The target is a sulphotransferase Stf0 domain-containing protein from Paracoccus.

Target sequence: MFAFSTNRTPAMRLETVEIMSDNIFDPNADQGKYNYWTKVAAPSKTYAILFTPRSGSSWLTSILSKTQVLGTPEEWFNPSLMPRSSRDKGARNLDQFVEAISRHQCHGDIFGFEITYHQLMAVFKSTQDFIARFQDATFFWLTRDDIVAQGISLDKMVQTNVHHAAQSDARQIENSDTIYNYDAERIKGWICHIHAAETGTEKMIHDFGLSVMRLSYEEMTATGARGTASLIAETLGLENFILKDTLSDHRKIATRKNNEFAERFYAENAAFVDEINAARGEWRLRQS

Starting minibinder sequence: MTKNEKVYALLVSFMKEVAPIKSKLYDDAFLSALKSNRKDGNITEEQYEELVKAFKEYVKKHQ

Modelled complex:
């Protein structure tokens, strides 16, 4: 579809990106839809997963959603999706959307969402405005210790447009491996992008004195779906939380090419990796 | 979203995150990412030139 539309279609410009983040809401959205949601009970608990791309967030949100009692903690504040979702809820502004979505996507009296630092700044315009709306939320901060593997995963996703290996069939995964090529400078760029977002998140946590439960991709992988969901439920104050034995272990699968590229990157760029990891400092999760 | 649109939006967010850090490492990484994505055809020459210029302005604002 898009191949035919891009033959003469003007490429995106910086002002277009800024306009998109400034014009999320339709001022003519159907307030009848919004009014319906004002009559639905508000959640008693809210939680936010602060994360970076390719940190295991898809796996985490999938297992939490499948519990049916921990909300559906998806990217409800993704500015690319919000024009449609806000219109569907009849929301004409951010406050109406927060109210409507928290009630629509509430399970077990809990609303959960995940948000990157970029999404937070694009949608809420400041960390102060975000915290003003969510100061009573429980915060989780999801990071990945192996930032090289994370950067390669992001680079591959961007190059191949394959977002979730567990939701992709083997043919899509094989095709993505075929077309994905190595470029150390591109990988460095994505690693720095991830770390810059981590720095912004850390600053917000510090500036507002947030009490944050830290999660790591590596620890979640070791603990598994049941243990991870139980930890989150316990942090939310849910006593005697019981999970189905059939909770799907929907996890990212690194391919052989991903591993080969990571080994190559480590071998050829050790000084860069050491500098990045030193800059990530003591907040980087090591739970051993 | 097309690959071009997705990559362009990610580079814009990266640019806005990098300038306040005031780090040669991040500045060089951003500029290298621009060059690599132009070489790979993920952004146009016009987008590349726009973002290089915009980045220089962002760096000045955060001095």
């Amino acid at each position: 579809m898009f191949a035919f539309s891009t033959n003469r279609t003007p490429a995106m410009r910086l002002e277009t990106v800024e306009i998109m983040s400034d014009n999320i809401f339709d001022p003519n959205a159907d307030q009848g839809k919004y009014n319906y949601w004002t009559k639905v009970a508000a959640p008693s608990k809210t939680y936010a997963i602060l994360f970076t791309p390719r940190s295991g967030s898809s796996w985490l949100t999938s297992i939490l959603s499948k519990t049916q009692v921990l909300g559906t903690p998806e990217e409800w504040f993704n500015p690319s999706l919000m024009p449609r979702s806000s219109r569907d809820k009849g929301a004409r502004n951010l406050d109406q959307f927060v109210e409507a979505i928290s009630r629509h996507q509430c399970h077990g009296d809990i609303f959960g969402f995940e948000i990157t630092y970029h999404q937070l700044m694009a949608v809420f315009k400041s960390t102060q405005d975000f915290i003003a709306r969510f100061q009573d939320a429980t915060f989780f901060w999801l990071t990945r210790d192996d930032i090289v593997a994370q950067g390669i995963s992001l680079d591959k996703m961007v190059q191949t447009n394959v977002h979730h290996a567990a939701q992709s069939d083997a043919r899509q995964i094989e095709n993505s491996d075929t077309i994905y090529n190595y470029d150390a400078e591109r990988i460095k760029g994505w690693i720095c992008h991830i770390h810059a977002a981590e720095t912004g998140t850390e600053k917000m946590i510090h500036d507002f004195g947030l009490s944050v439960m830290r999660l790591s991709y590596e620890e979640m992988t070791a603990t598994g779906a049941r243990g991870t969901a139980s930890l989150i439920a316990e942090t939310l104050g849910l006593e005697n939380f019981i999970l189905k034995d059939t909770l799907s272990d929907h996890r990212k699968i690194a391919t052989r090419k991903n591993n080969e590229f990571a080994e190559r990157f480590y071998a050829e760029n050790a000084a860069f990796v050491d500098e990045i990891n030193a800059a990530r400092g003591e907040w980087r999760l090591r739970q051993s | 979203m097309t690959k071009n649109e997705k990559v362009y939006a990610l580079l814009v967010s990266f640019m806005k995150e990098v300038a306040p850090i005031k780090s040669k490492l991040y500045d060089d990484a951003f500029l290298s990412a621009l060059k690599s994505n132009r070489k790979d055809g993920n952004i146009t020459e016009e987008q590349y030139e726009e973002l290089v210029k915009a980045f220089k302005e962002y760096v000045k604002k955060h001095q």

All structures and binding changes described here come from computational prediction, and none has been measured.

The swap K3Q, in the binder's first helix, has a neutral influence on predicted binding. K3 hydrogen-bonds to the backbone of target Q159. The glutamine bonds instead to the backbone of target V158 and to N161, against which it also rests, while binder E46 gains a salt bridge with target R13. One set of polar contacts appears to stand in for another, and the starting sequence remains the working design.

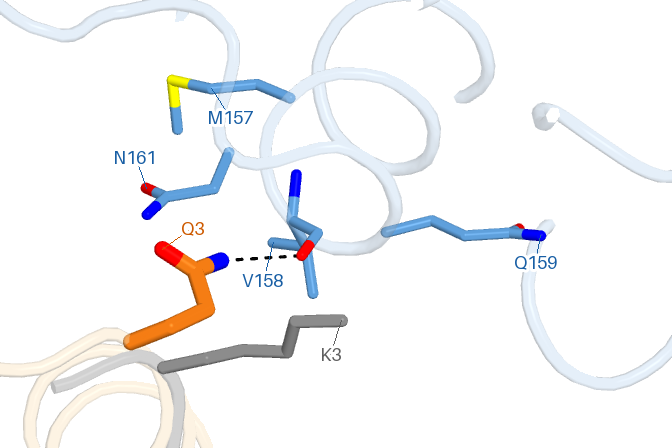
K3Q beside target V158, Q159 and N161, with the old side chain in gray, the new one in orange and target residues in blue. Throughout, dashed lines are the polar contacts of just the one model drawn; a bond that most other predictions lack is treated as absent in the text.

The Q47V variant, altered in the third helix, is predicted to bind worse than the working design. Q47 lies against target A11 and hydrogen-bonds to the backbone of M12. Valine is shorter and has no side-chain group to make that bond, but the variant cannot be placed reliably on the target, so the cause remains uncertain. Q47 stays.

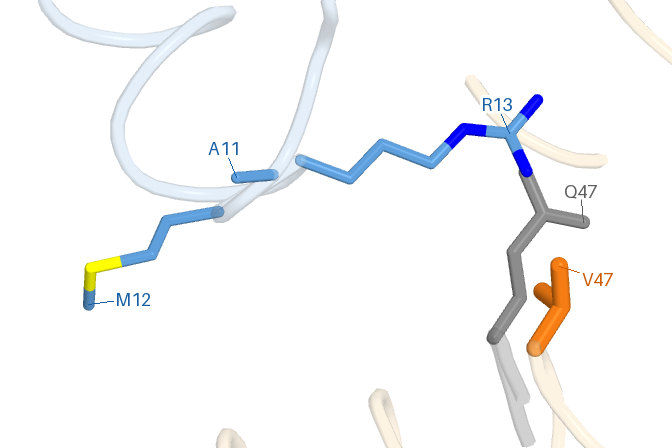
Q47V with target A11, M12 and R13.

Introducing L25I in the second helix is expected to leave binding intact. L25 sits against target F272, E275 and I276, and isoleucine keeps the first two while losing touch with I276. This patch seems to accept either branching pattern in a hydrophobic side chain. With nothing gained, the swap is not kept.

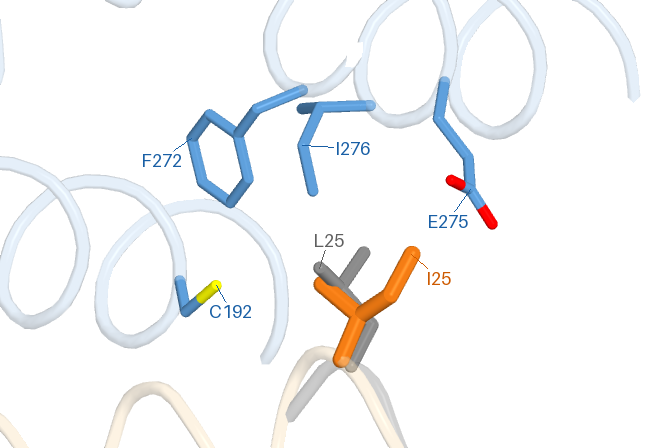
L25I with target C192, F272, E275 and I276.

In the first helix, E5N neither favors nor disfavors modelled binding. E5 leans on target M12. Asparagine preserves that contact and adds hydrogen bonds to the backbone of target P10 and M12, while binder M1 and T2 come to rest on target M12 and T9, respectively. Bonds near a chain end may do little more than replace bonds to water, which could explain the lack of benefit. The working design is unchanged.

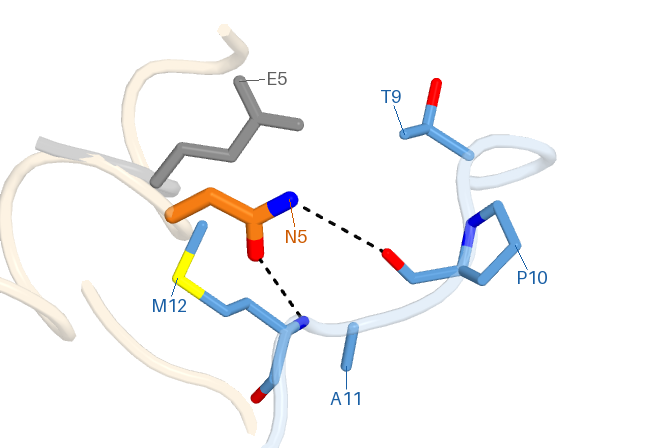
E5N with target T9, P10, A11 and M12.

The next variant pairs K6L in the first helix with L25M in the second, and its predicted binding is equivalent to that of the working design. K6 hydrogen-bonds to target N161 and H163, whereas leucine only grazes V158. Methionine at position 25 keeps target E275 and I276 but gives up F272. Unless the swaps offset each other, neither the lysine's bonds nor the exact shape at position 25 seems critical. Neither is carried forward.

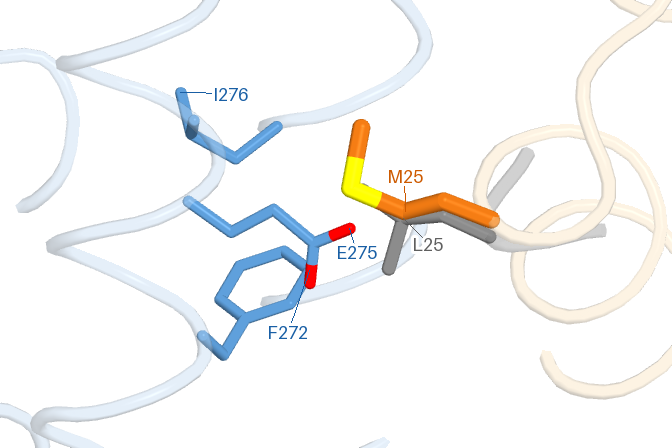
L25M with target F272, E275 and I276.

Introducing A29Y in the second helix together with Q47L in the third lowers computed binding. A29 lies against target C192, where a tyrosine ring might be hard to accommodate, and leucine cannot reproduce the bond from Q47 to the backbone of target M12. No dependable pose emerges to test either idea, and the loss cannot be assigned to one swap. Both are dropped.

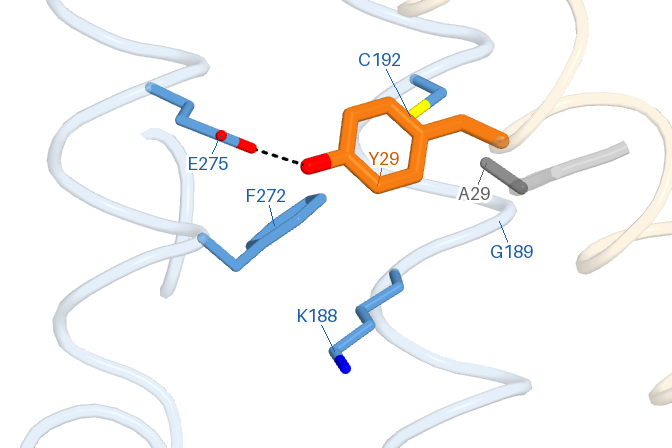
A29Y with target K188, G189, C192, F272 and E275.

L10Q, within the first helix, disfavors binding in the prediction. L10 rests on target W190, a typical pairing of an aliphatic side chain with a broad aromatic ring. The variant's position on the target is uncertain, but a polar amide is plausibly a poorer partner for this surface, since burying it costs hydrogen bonds to water. The working design keeps its leucine.

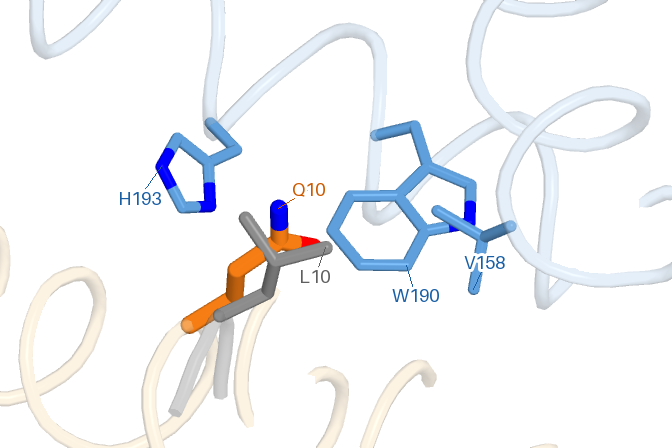
L10Q with target V158, W190 and H193.

The F14S variant, also in the first helix, is judged to have far better predicted binding than the working design. F14 presses against target G189, C192 and H193. Serine touches only H193 and forms a hydrogen bond with it. New contacts appear around the site: binder V7 meets target V158, binder L11 meets W190, and binder A29 meets K188. Meanwhile, binder E17 leaves target A196, and binder Q47 loses its contact with target A11 and its bond to M12.

A likely reading is that the phenyl ring holds the two surfaces apart, and a small polar residue lets the binder settle more closely. Even a large hydrophobic group that touches several residues can be an obstacle. The F14S variant becomes the working design.

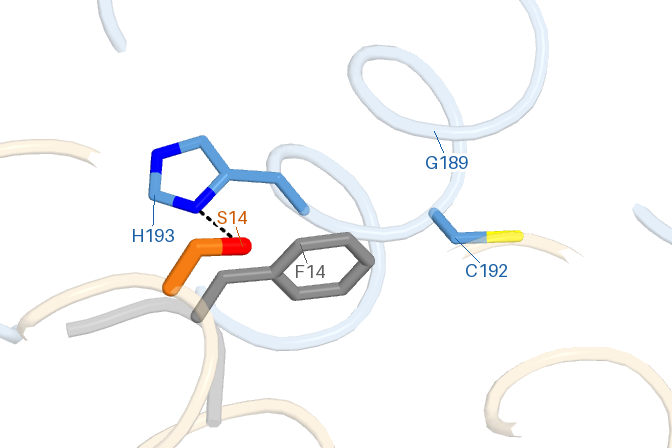
F14S with target G189, C192 and H193.

Introducing E50L in the third helix leaves predicted binding about where it is. E50 hydrogen-bonds to the backbone of target L14, while leucine lies against target R13 instead. Binder Y8 also loses its own bond to the L14 backbone. The new nonpolar contact may roughly repay the lost polar ones, and the swap is set aside.

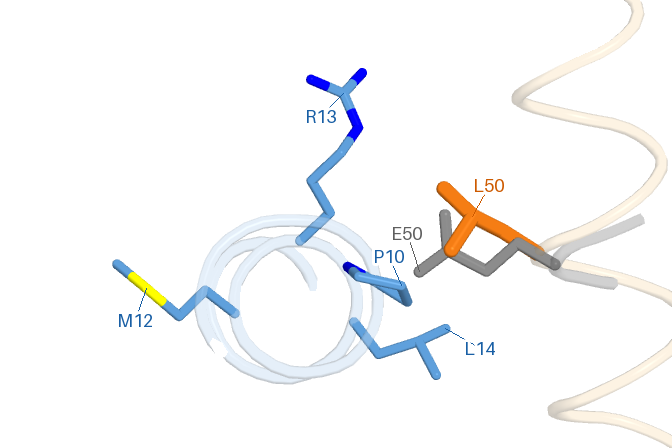
E50L with target P10, M12, R13 and L14.

Q47E, in the same helix, strongly disfavors modelled binding. In the working design Q47 now only brushes target M12, and glutamate finds no lasting partner, although binder E50 gains a contact with target L14. These small changes do not explain so large a loss. Glutamate does add a negative charge near binder E46 and E50, but the neutral valine also fares badly here, so charge is at most part of the story. Q47 is retained.

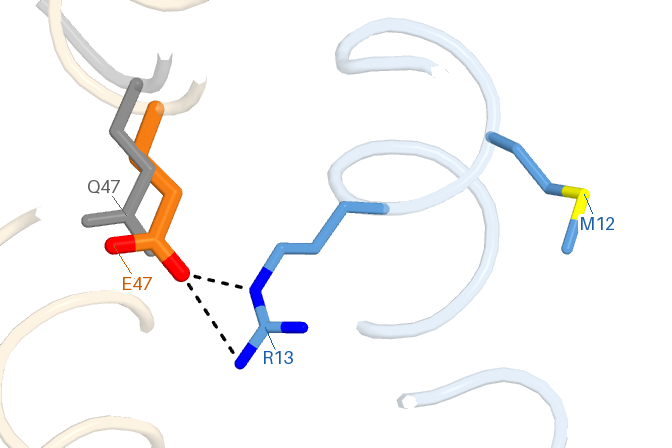
Q47E with target M12 and R13.

A variant combining S14H in the first helix with N37H in the second is predicted to bind far worse than the working design. H14 gives up the serine's hydrogen bond to target H193, bonds to the backbone of G189, and lies against both residues. H37 keeps the asparagine's contact with target R186 and adds W190. Elsewhere, binder L11 loses target W190 and binder E17 no longer rests on target Y117 and H118, though binder Q47 regains its bond to target M12 and binder E50 meets target L14.

This partly reverses the changes seen with F14S, which suggests that a ring at position 14 again gets in the way. N37H may contribute too, and neither swap is adopted.

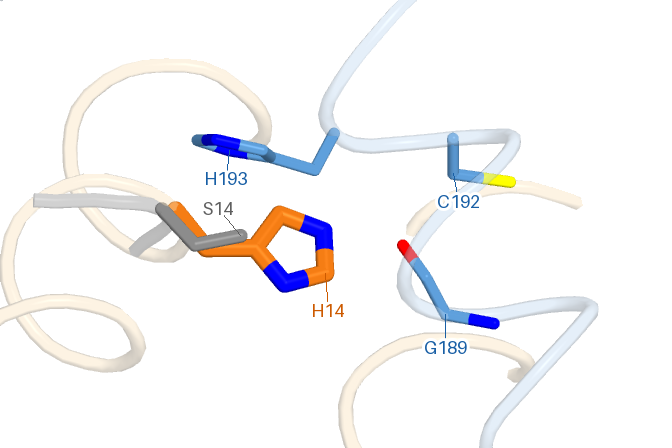
S14H with target G189, C192 and H193.

Introducing K3L in the first helix along with A54V in the third sharply lowers predicted binding. Leucine cannot make the lysine's hydrogen bond to the backbone of target Q159 and only skims V158 and Q159. Valine sits against target L14, which A54 scarcely reaches. Binder Q47 recovers its contacts with target A11 and M12, and binder E50 forms a salt bridge with target R13.

However, the contacts from binder V7, L11 and S14 to target V158, W190 and H193 are reduced: V7 and L11 lose their packing, and S14 loses its hydrogen bond. The binder seems to shift toward the target's N-terminal segment at the expense of a more valuable fit. Either swap could be responsible, and both are discarded.

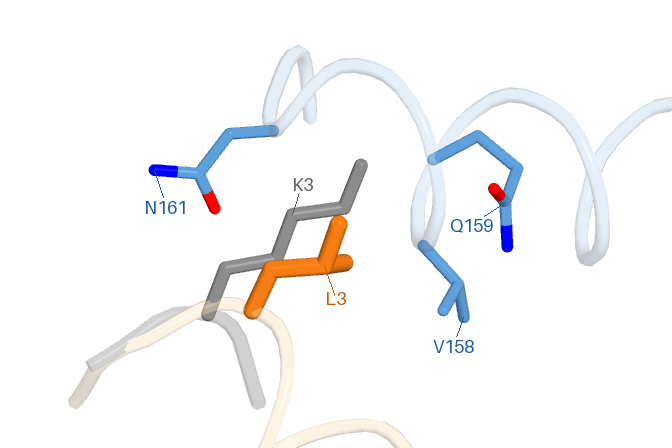
K3L with target V158, Q159 and N161.

D40E in the second helix, combined with Q47M in the third, disfavors computed binding. D40 forms a salt bridge with target R186 while lying close to the like-charged D183. The longer glutamate hydrogen-bonds to target N181 instead, and the salt bridge between binder K39 and target D183 also disappears. Methionine at position 47 makes no stable contact. The lost ion pairs offer one explanation, but other replacements of Q47 are unfavorable on their own, so D40E cannot be singled out. The working design stands.

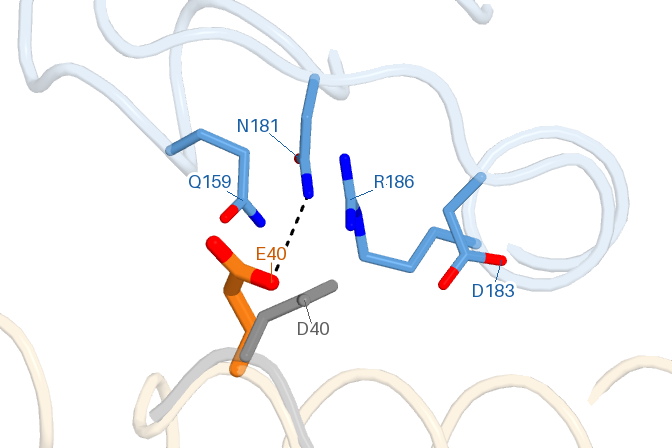
D40E with target Q159, N181, D183 and R186.

The variant carrying E5D and E17Q, both in the first helix, is judged better than the working design in predicted binding. The shorter aspartate loses the contact of E5 with target M12. E17 lies against target Y117, H118 and A197 and hydrogen-bonds to the backbone of H118. Glutamine keeps that bond and the contacts with Y117 and A197, and adds a hydrogen bond to target H193.

A neutral amide can both donate and accept hydrogen bonds and is easier to bury than a carboxylate. E17Q is therefore the more plausible source of the gain, although no variant separates it from E5D. Both swaps enter the working design.

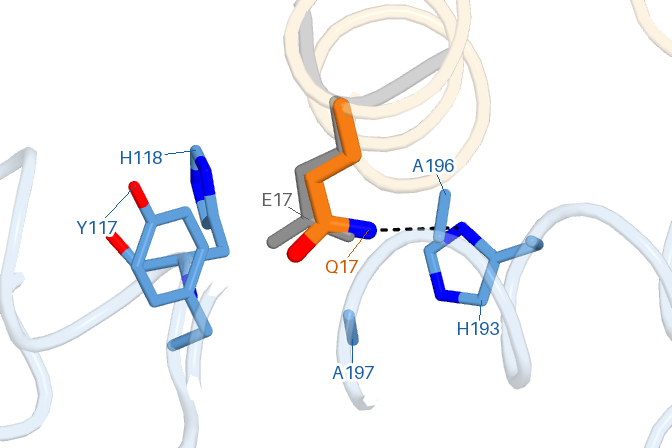
E17Q with target Y117, H118, H193, A196 and A197.

The best design overall carries E5D, F14S and E17Q. It has a confidently modelled interface and is predicted to bind far better than the starting sequence.

Final minibinder sequence: MTKNDKVYALLVSSMKQVAPIKSKLYDDAFLSALKSNRKDGNITEEQYEELVKAFKEYVKKHQ

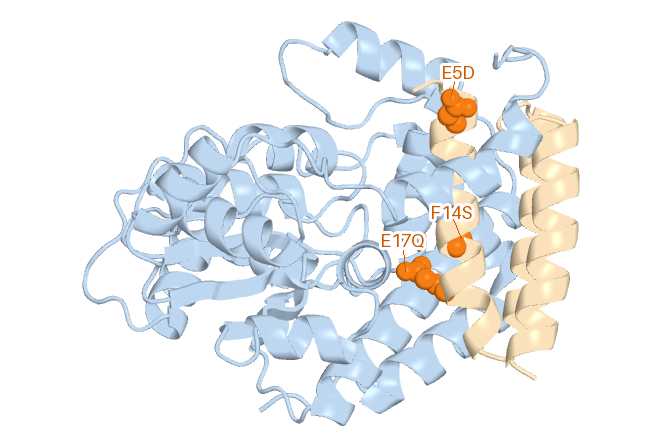
The final complex, with the target in pale blue, the binder in pale orange and the side chains that differ from the start as orange spheres.

The predictions favor a binder whose first helix fits closely against target W190 and H193. Binder position 14 does best with a small polar side chain, and position 17 appears to suit a neutral amide, so that both hydrogen-bond to H193. Position 10 favors leucine over glutamine against W190. Binder V7 on target V158, L11 on W190, and Y8 and V12 on target L14 and V17 extend this largely hydrophobic face, although those binder positions are not varied here.

On the second helix, position 25 tolerates several medium-sized hydrophobic side chains near target F272 and E275, and the unvaried Y26 hydrogen-bonds to target H195. On the weaker evidence of paired swaps, the predictions favor keeping alanine at binder position 29, aspartate at 40 opposite target R186, a polar residue at 3 and alanine at 54. They argue against a ring at position 14 and against replacing Q47, despite its sparse contacts. Extra contacts with the target's N-terminal segment bring no predicted gain in these variants and are best avoided when they disturb the fit around target W190 and H193.